A tyrosine was the only aromatic residue at this site on an ArsR family transcriptional regulator from Halobacteria. It lay on a largely nonpolar helix, bordered by acidic residues in the following loop and on a second helix.

Target sequence: MHQLDERILEHLADDGWASPGTMSRHFRFTASEDRIEERCEELRDAGLLAPIYRGASMYELTTLGYLYLAGELDADSLPRRTVG

Starting antibody Fv: VH: EVQLVESGGGLVQPGGSLRLSCAASGFYFKIINMNWVRQAPGKGLEWVGEIKNKRNSYTTHYAESVKGRFTISRDDSKNSLYLQMNSLKTEDTAVYYCARDELHFYNDRLINLGLNPWGQGTTVTVSS VL: DIVMTQTPLSLSVTPGQPASISCKSSQSLVDSDGFNNLNWVLQKPGQSPQRLIYEASNRDSGVPDRFSGSGSGTDFTLKISRVEAEDVGVYYCMQYLSHPTFGQGTKLEIK

Numbering ran sequentially along each chain and followed no antibody scheme. All structures and outcomes came from a prediction model, not from measurement, and real binding may differ.

Initially, heavy-chain CDR-H1 lay against target Glu10, Asp14, Leu69 and Ala70, while CDR-H3 met Thr63, Tyr66, Ala70 and Glu72. Each mutant was made from, and compared with, the best design so far, termed the incumbent.

## Mutant 1: heavy-chain L103V

L103V in CDR-H3 was computed to be unfavorable. Heavy-chain Leu103 had only grazed target Leu67, yet with valine the model could not place the antibody reliably. So faint a contact did not explain the loss.

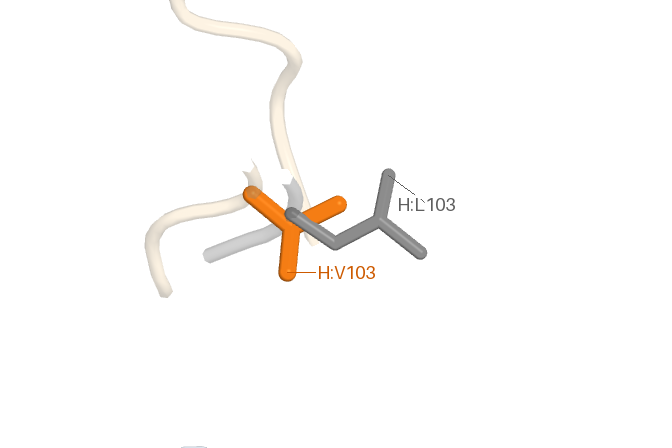
Heavy-chain L103V, with the old side chain gray and the new one orange; target residues, blue in close-ups, were too distant to draw. These views use one predicted model apiece and draw its polar contacts as dashes; the discussion ignores those that don't recur across predictions.

## Mutant 2: heavy-chain H104G

By the model, H104G in CDR-H3 made binding more likely, and the mutant became the incumbent. Histidine and glycine both brushed target Leu67, but the antibody shifted. Heavy-chain Asp108 gained a backbone hydrogen bond to target Thr63, and light-chain Phe35 left target Arg81. Glycine's small size or flexibility may have let the loop settle differently.

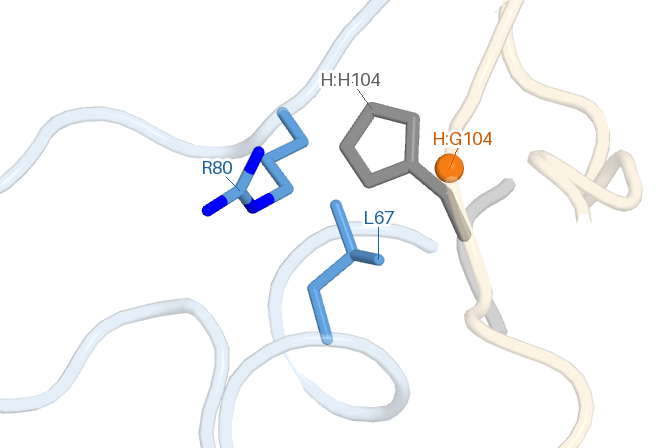
Heavy-chain H104G with target Leu67 and Arg80.

## Mutant 3: heavy-chain I31V

The CDR-H1 mutation I31V was computed to be unfavorable. Isoleucine had rested on target Leu69 and Ala70, whereas valine met Tyr66 and heavy-chain Ile32 took up the Ala70 contact. The longer side chain probably covered this nonpolar patch better.

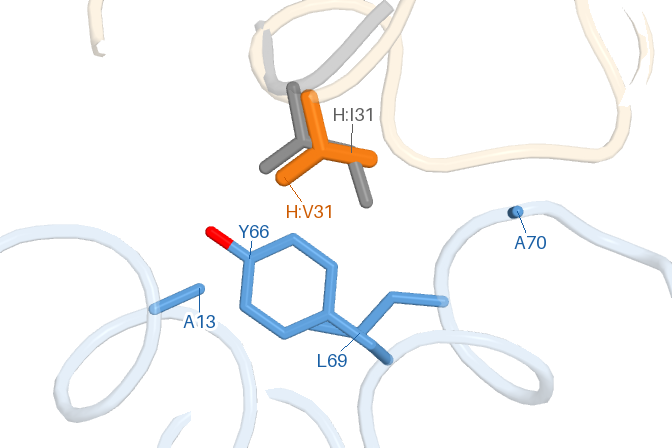
Heavy-chain I31V with target Ala13, Tyr66, Leu69 and Ala70.

## Mutant 4: heavy-chain G26V

With G26V in CDR-H1, the antibody was far less likely to bind, by the model. Glycine had lightly touched target Gly71, and valine yielded no dependable complex. A branched side chain may have crowded this spot or strained the loop backbone.

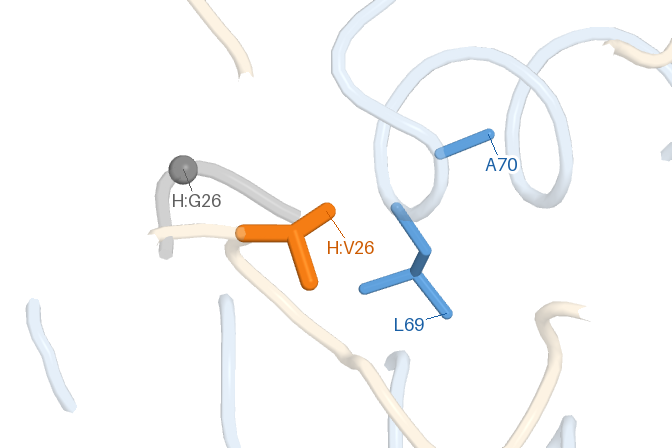
Heavy-chain G26V laid onto the earlier design's pose, with target Leu69 and Ala70.

## Mutant 5: heavy-chain Y28D

Y28D in CDR-H1 was computed to be strongly unfavorable. Heavy-chain Tyr28 had packed against target Glu10, Asp14 and Leu69, hydrogen bonding to Asp14 and, backbone to backbone, to Leu69. The aspartate mutant could not be positioned with confidence, plausibly because it lost the ring and brought negative charge to an acidic surface.

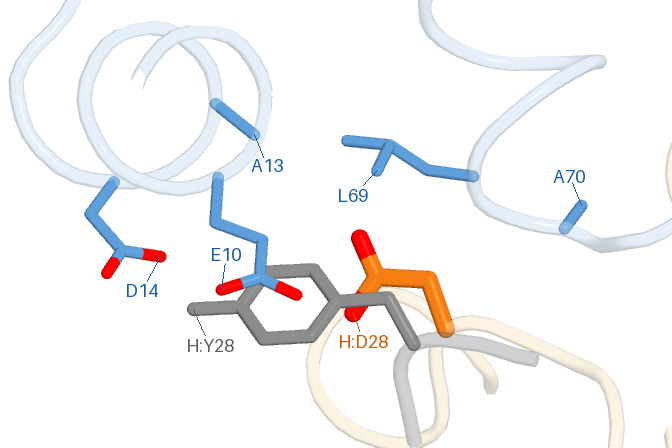
Heavy-chain Y28D laid onto the earlier design's pose, with target Glu10, Ala13, Asp14, Leu69 and Ala70.

## Mutant 6: heavy-chain R55E

The model made binding much less likely after R55E in CDR-H2. Arginine had hydrogen bonded to the backbone of target Ala13, and with glutamate the arrangement of the complex was uncertain. Glutamate lacked a side-chain donor and may also have been repelled by target Asp14.

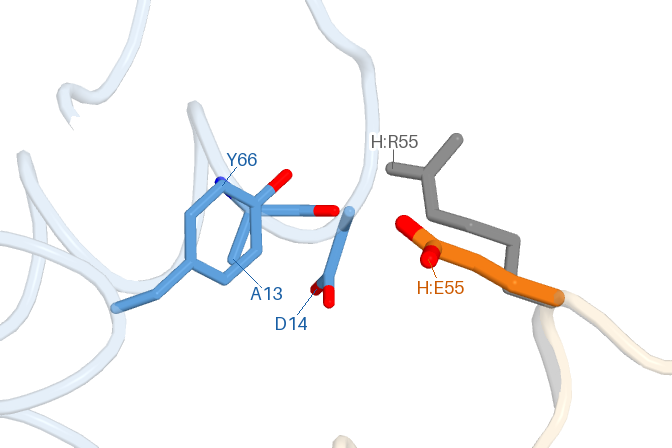
Heavy-chain R55E laid onto the earlier design's pose, with target Ala13, Asp14 and Tyr66.

## Mutant 7: light-chain F35Y

F35Y in CDR-L1 was computed to be about neutral and was not retained. In the incumbent, light-chain Phe35 lay against target Val83. Tyrosine held no stable contact, and heavy-chain Leu110 lost its packing with target Leu67, suggesting that neither contact was decisive here.

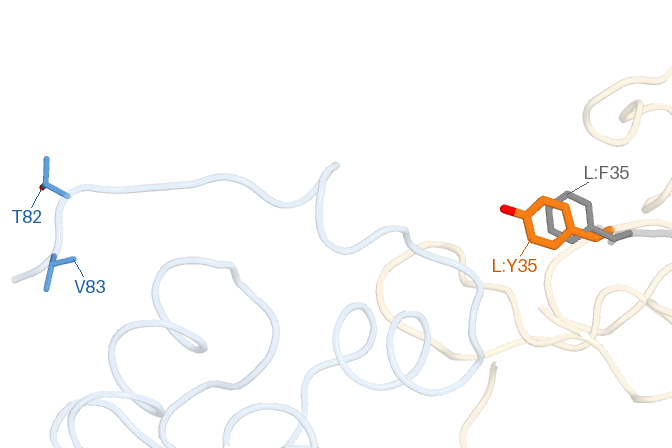
Light-chain F35Y with target Thr82 and Val83.

## Mutant 8: heavy-chain G104Q

G104Q in CDR-H3 left the antibody far less likely to bind, by the model. Glycine's marginal contact with target Leu67 gave way to an unreliable complex. As histidine had also ranked below glycine, the loop seemed to need either free space or backbone freedom here.

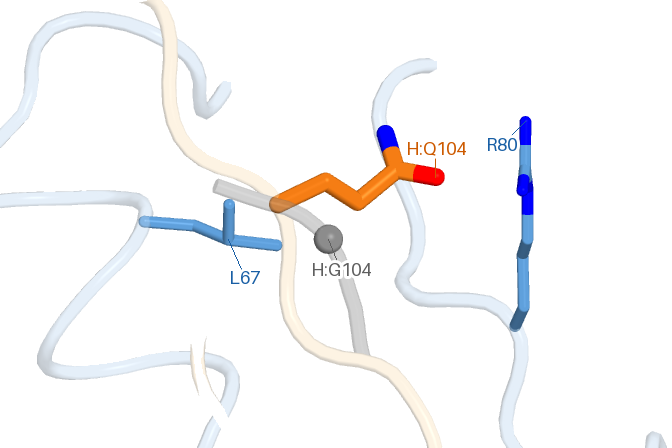
Heavy-chain G104Q with target Leu67 and Arg80.

## Mutant 9: heavy-chain E102N

E102N in CDR-H3 was computed to be favorable and joined H104G in the incumbent. Glutamate had formed a salt bridge with target Arg80 but pressed against the like-charged target Glu72. Asparagine gave up the bridge and hydrogen bonded to Glu72. Replacing repulsion with a hydrogen bond apparently outweighed the lost ion pair.

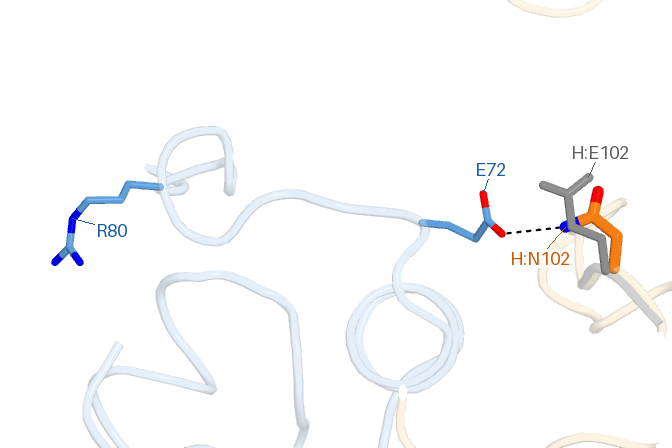
Heavy-chain E102N with target Glu72 and Arg80.

## Mutant 10: heavy-chain L103K

The computed effect of L103K in CDR-H3 was strongly unfavorable. Leucine had skimmed target Leu67, Ala70 and Glu72, whereas lysine only grazed Tyr66 and the antibody moved. Heavy-chain Ile31, Tyr106 and Ile111 gained packing on target Tyr66, Leu61 and Thr63, respectively. However, heavy-chain Phe105 left target Thr63 and Leu67, and heavy-chain Asp108 lost its backbone hydrogen bond to Thr63. A charge was probably ill suited to this largely nonpolar setting.

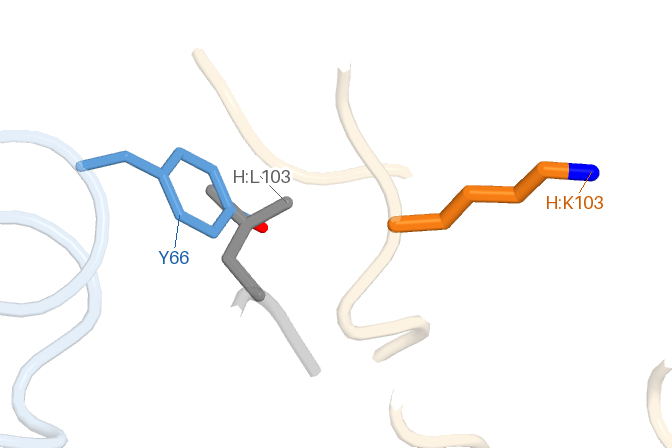
Heavy-chain L103K with target Tyr66, the old binder laid onto the new pose.

## Mutant 11: heavy-chain F27L

By the model, the CDR-H1 mutant F27L was less likely to bind. Both side chains packed against target Ala70, and heavy-chain Ile31 gained contact with it too, so the contacts did not account for the decline.

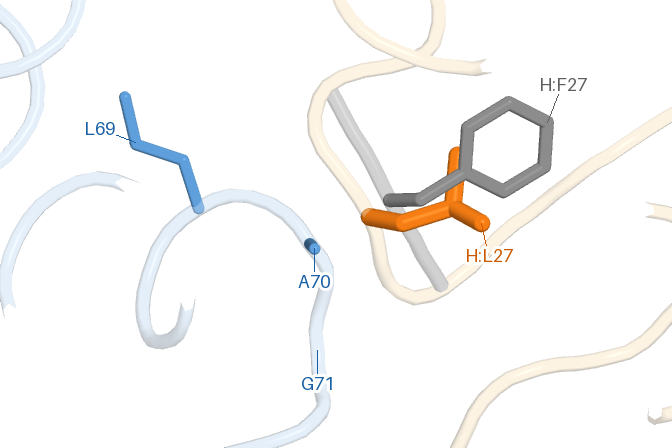
Heavy-chain F27L with target Leu69, Ala70 and Gly71.

## Mutant 12: heavy-chain Y28R

Y28R in CDR-H1 was computed to be highly unfavorable. In place of tyrosine's network with target Glu10, Asp14 and Leu69, no trustworthy binding mode emerged. A charge complementary to the acidic patch apparently could not substitute for the ring.

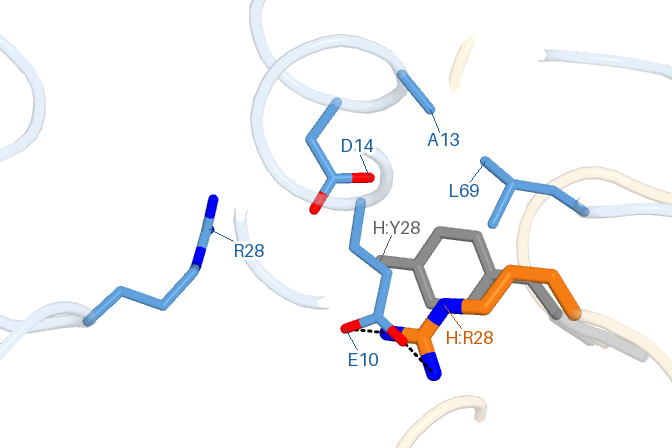
Heavy-chain Y28R with target Glu10, Ala13, Asp14, Arg28 and Leu69.

## Mutant 13: heavy-chain I32V

Binding was less likely, by the model, with I32V in CDR-H1. Isoleucine had just reached target Ala70, whereas valine made no persistent contact, although heavy-chain Ile31 gained packing on Ala70. The extra carbon may have helped fill the interface or support the loop.

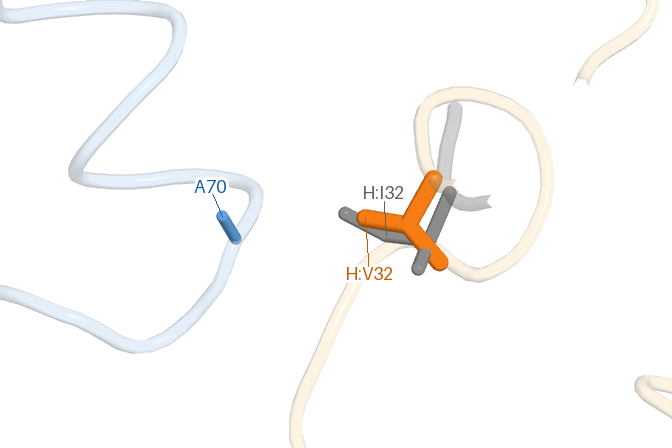
Heavy-chain I32V with target Ala70.

## Mutant 14: heavy-chain Y28F

Y28F in CDR-H1 was computed to be unfavorable. Phenylalanine kept the packing on target Glu10 and Leu69 and the backbone bond to Leu69. It also reached target Ala13, while heavy-chain Leu110 gained target Thr63. The packing and hydrogen bond with target Asp14 were lost, however, suggesting that the hydroxyl contributed beyond the ring itself.

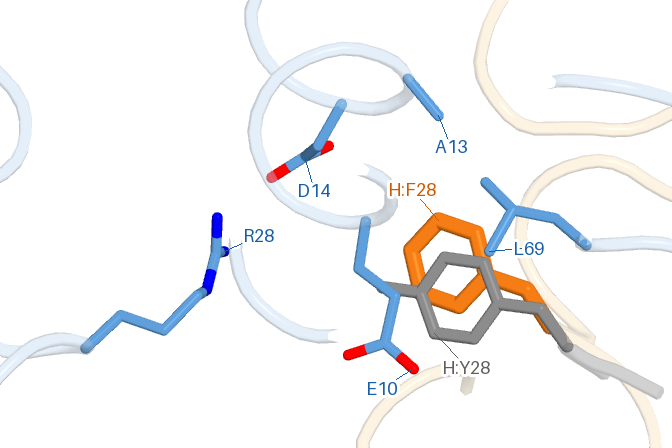
Heavy-chain Y28F with target Glu10, Ala13, Asp14, Arg28 and Leu69.

## Mutant 15: heavy-chain Y28K

The Y28K mutant in CDR-H1 was much less likely to bind, by the model. Tyrosine had bridged target Glu10, Asp14 and Leu69, but lysine left the antibody's placement unresolved. Every charged replacement cost more than phenylalanine, consistent with a need for aromatic packing.

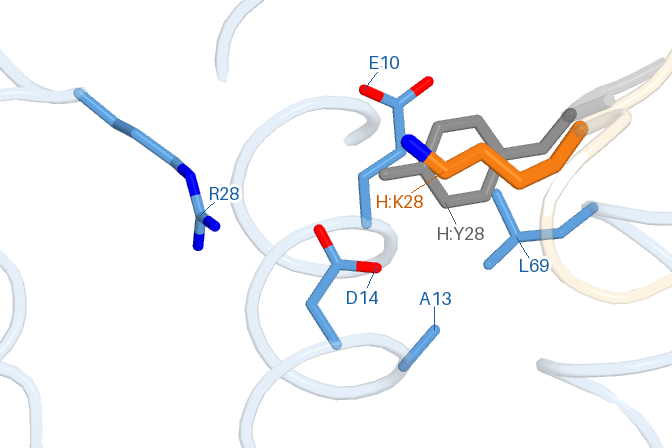
Heavy-chain Y28K with target Glu10, Ala13, Asp14, Arg28 and Leu69.

## Mutant 16: heavy-chain D101P

D101P in CDR-H3 was computed to be favorable and was carried into the incumbent. Aspartate had made no stable target contact, and proline only brushed target Glu72. Heavy-chain Ile31, though, gained packing on target Tyr66 and Ala70 and a backbone hydrogen bond to Tyr66. The benefit was probably indirect, through a stiffer loop or less negative charge near Glu72.

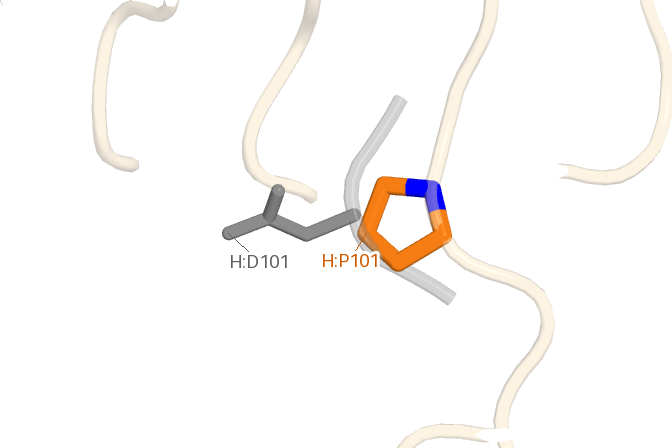
Heavy-chain D101P, with no target residue near enough to draw.

## Mutant 17: heavy-chain R109K

R109K in CDR-H3 left the modelled likelihood of binding essentially unchanged, and the incumbent stood. Both basic side chains made only glancing contact with target Thr63, as might be expected of a peripheral position.

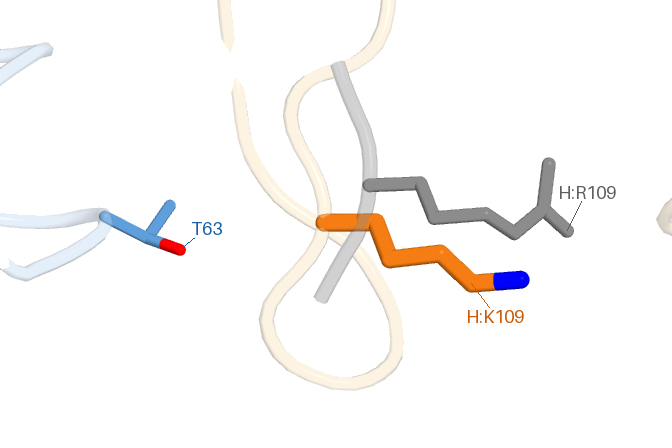
Heavy-chain R109K with target Thr63.

## Mutant 18: heavy-chain F105W

The computed effect of F105W in CDR-H3 was roughly neutral, so phenylalanine stayed. Tryptophan preserved the packing on target Thr63 and Leu67 and extended to Leu64. There seemed to be room for a larger ring, but no clear advantage.

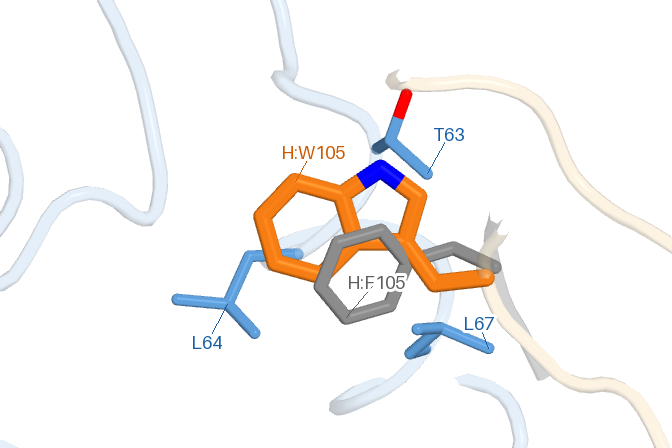
Heavy-chain F105W with target Thr63, Leu64 and Leu67.

## Final design

The best design carried heavy-chain D101P, E102N and H104G and was far more likely to bind than the start, by the model. Its interface was predicted with confidence.

Final sequence: VH: EVQLVESGGGLVQPGGSLRLSCAASGFYFKIINMNWVRQAPGKGLEWVGEIKNKRNSYTTHYAESVKGRFTISRDDSKNSLYLQMNSLKTEDTAVYYCARPNLGFYNDRLINLGLNPWGQGTTVTVSS VL: DIVMTQTPLSLSVTPGQPASISCKSSQSLVDSDGFNNLNWVLQKPGQSPQRLIYEASNRDSGVPDRFSGSGSGTDFTLKISRVEAEDVGVYYCMQYLSHPTFGQGTKLEIK

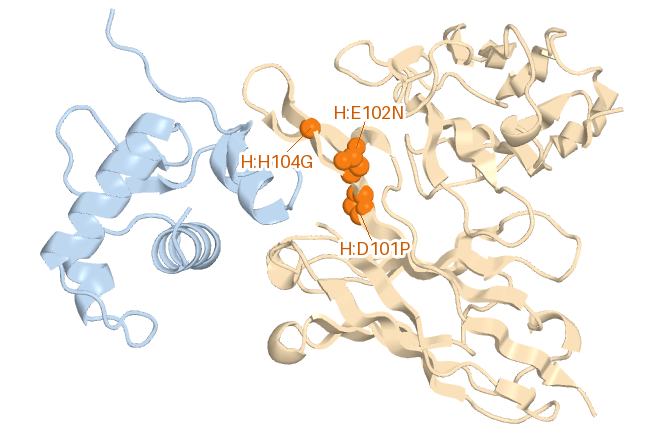
The whole final complex, with the target pale blue, the binder pale orange and side chains that differ from the start as orange spheres.

## What the predictions favored

The predictions favored an interface carried by the heavy chain. In CDR-H1, heavy-chain Tyr28 supplied a ring against target Glu10 and Leu69 and a hydroxyl for Asp14, which also paired with heavy-chain Lys30. Large nonpolar side chains at heavy-chain Phe27, Ile31 and Ile32 together covered target Tyr66, Leu69 and Ala70. From CDR-H2, heavy-chain Arg55 donated a hydrogen bond to the target Ala13 backbone.

In CDR-H3, target Glu72 was met by positive heavy-chain Arg100 and neutral, polar Asn102. Nonpolar heavy-chain Leu103, Phe105 and Leu110 covered the target helix at Thr63, Tyr66 and Leu67, and heavy-chain Asp108 hydrogen bonded to Thr63. Heavy-chain Pro101 and Gly104 were preferred, probably for loop shape. Conservative exchanges were tolerated at heavy-chain 105 and 109 and light-chain 35.

In the heavy chain, the predictions argued against acidic residues at 55, 101 and 102, either charge at 28, and lysine at 103. They also disfavored smaller side chains at 27, 31, 32 and 103, and added bulk at Gly26 or Gly104.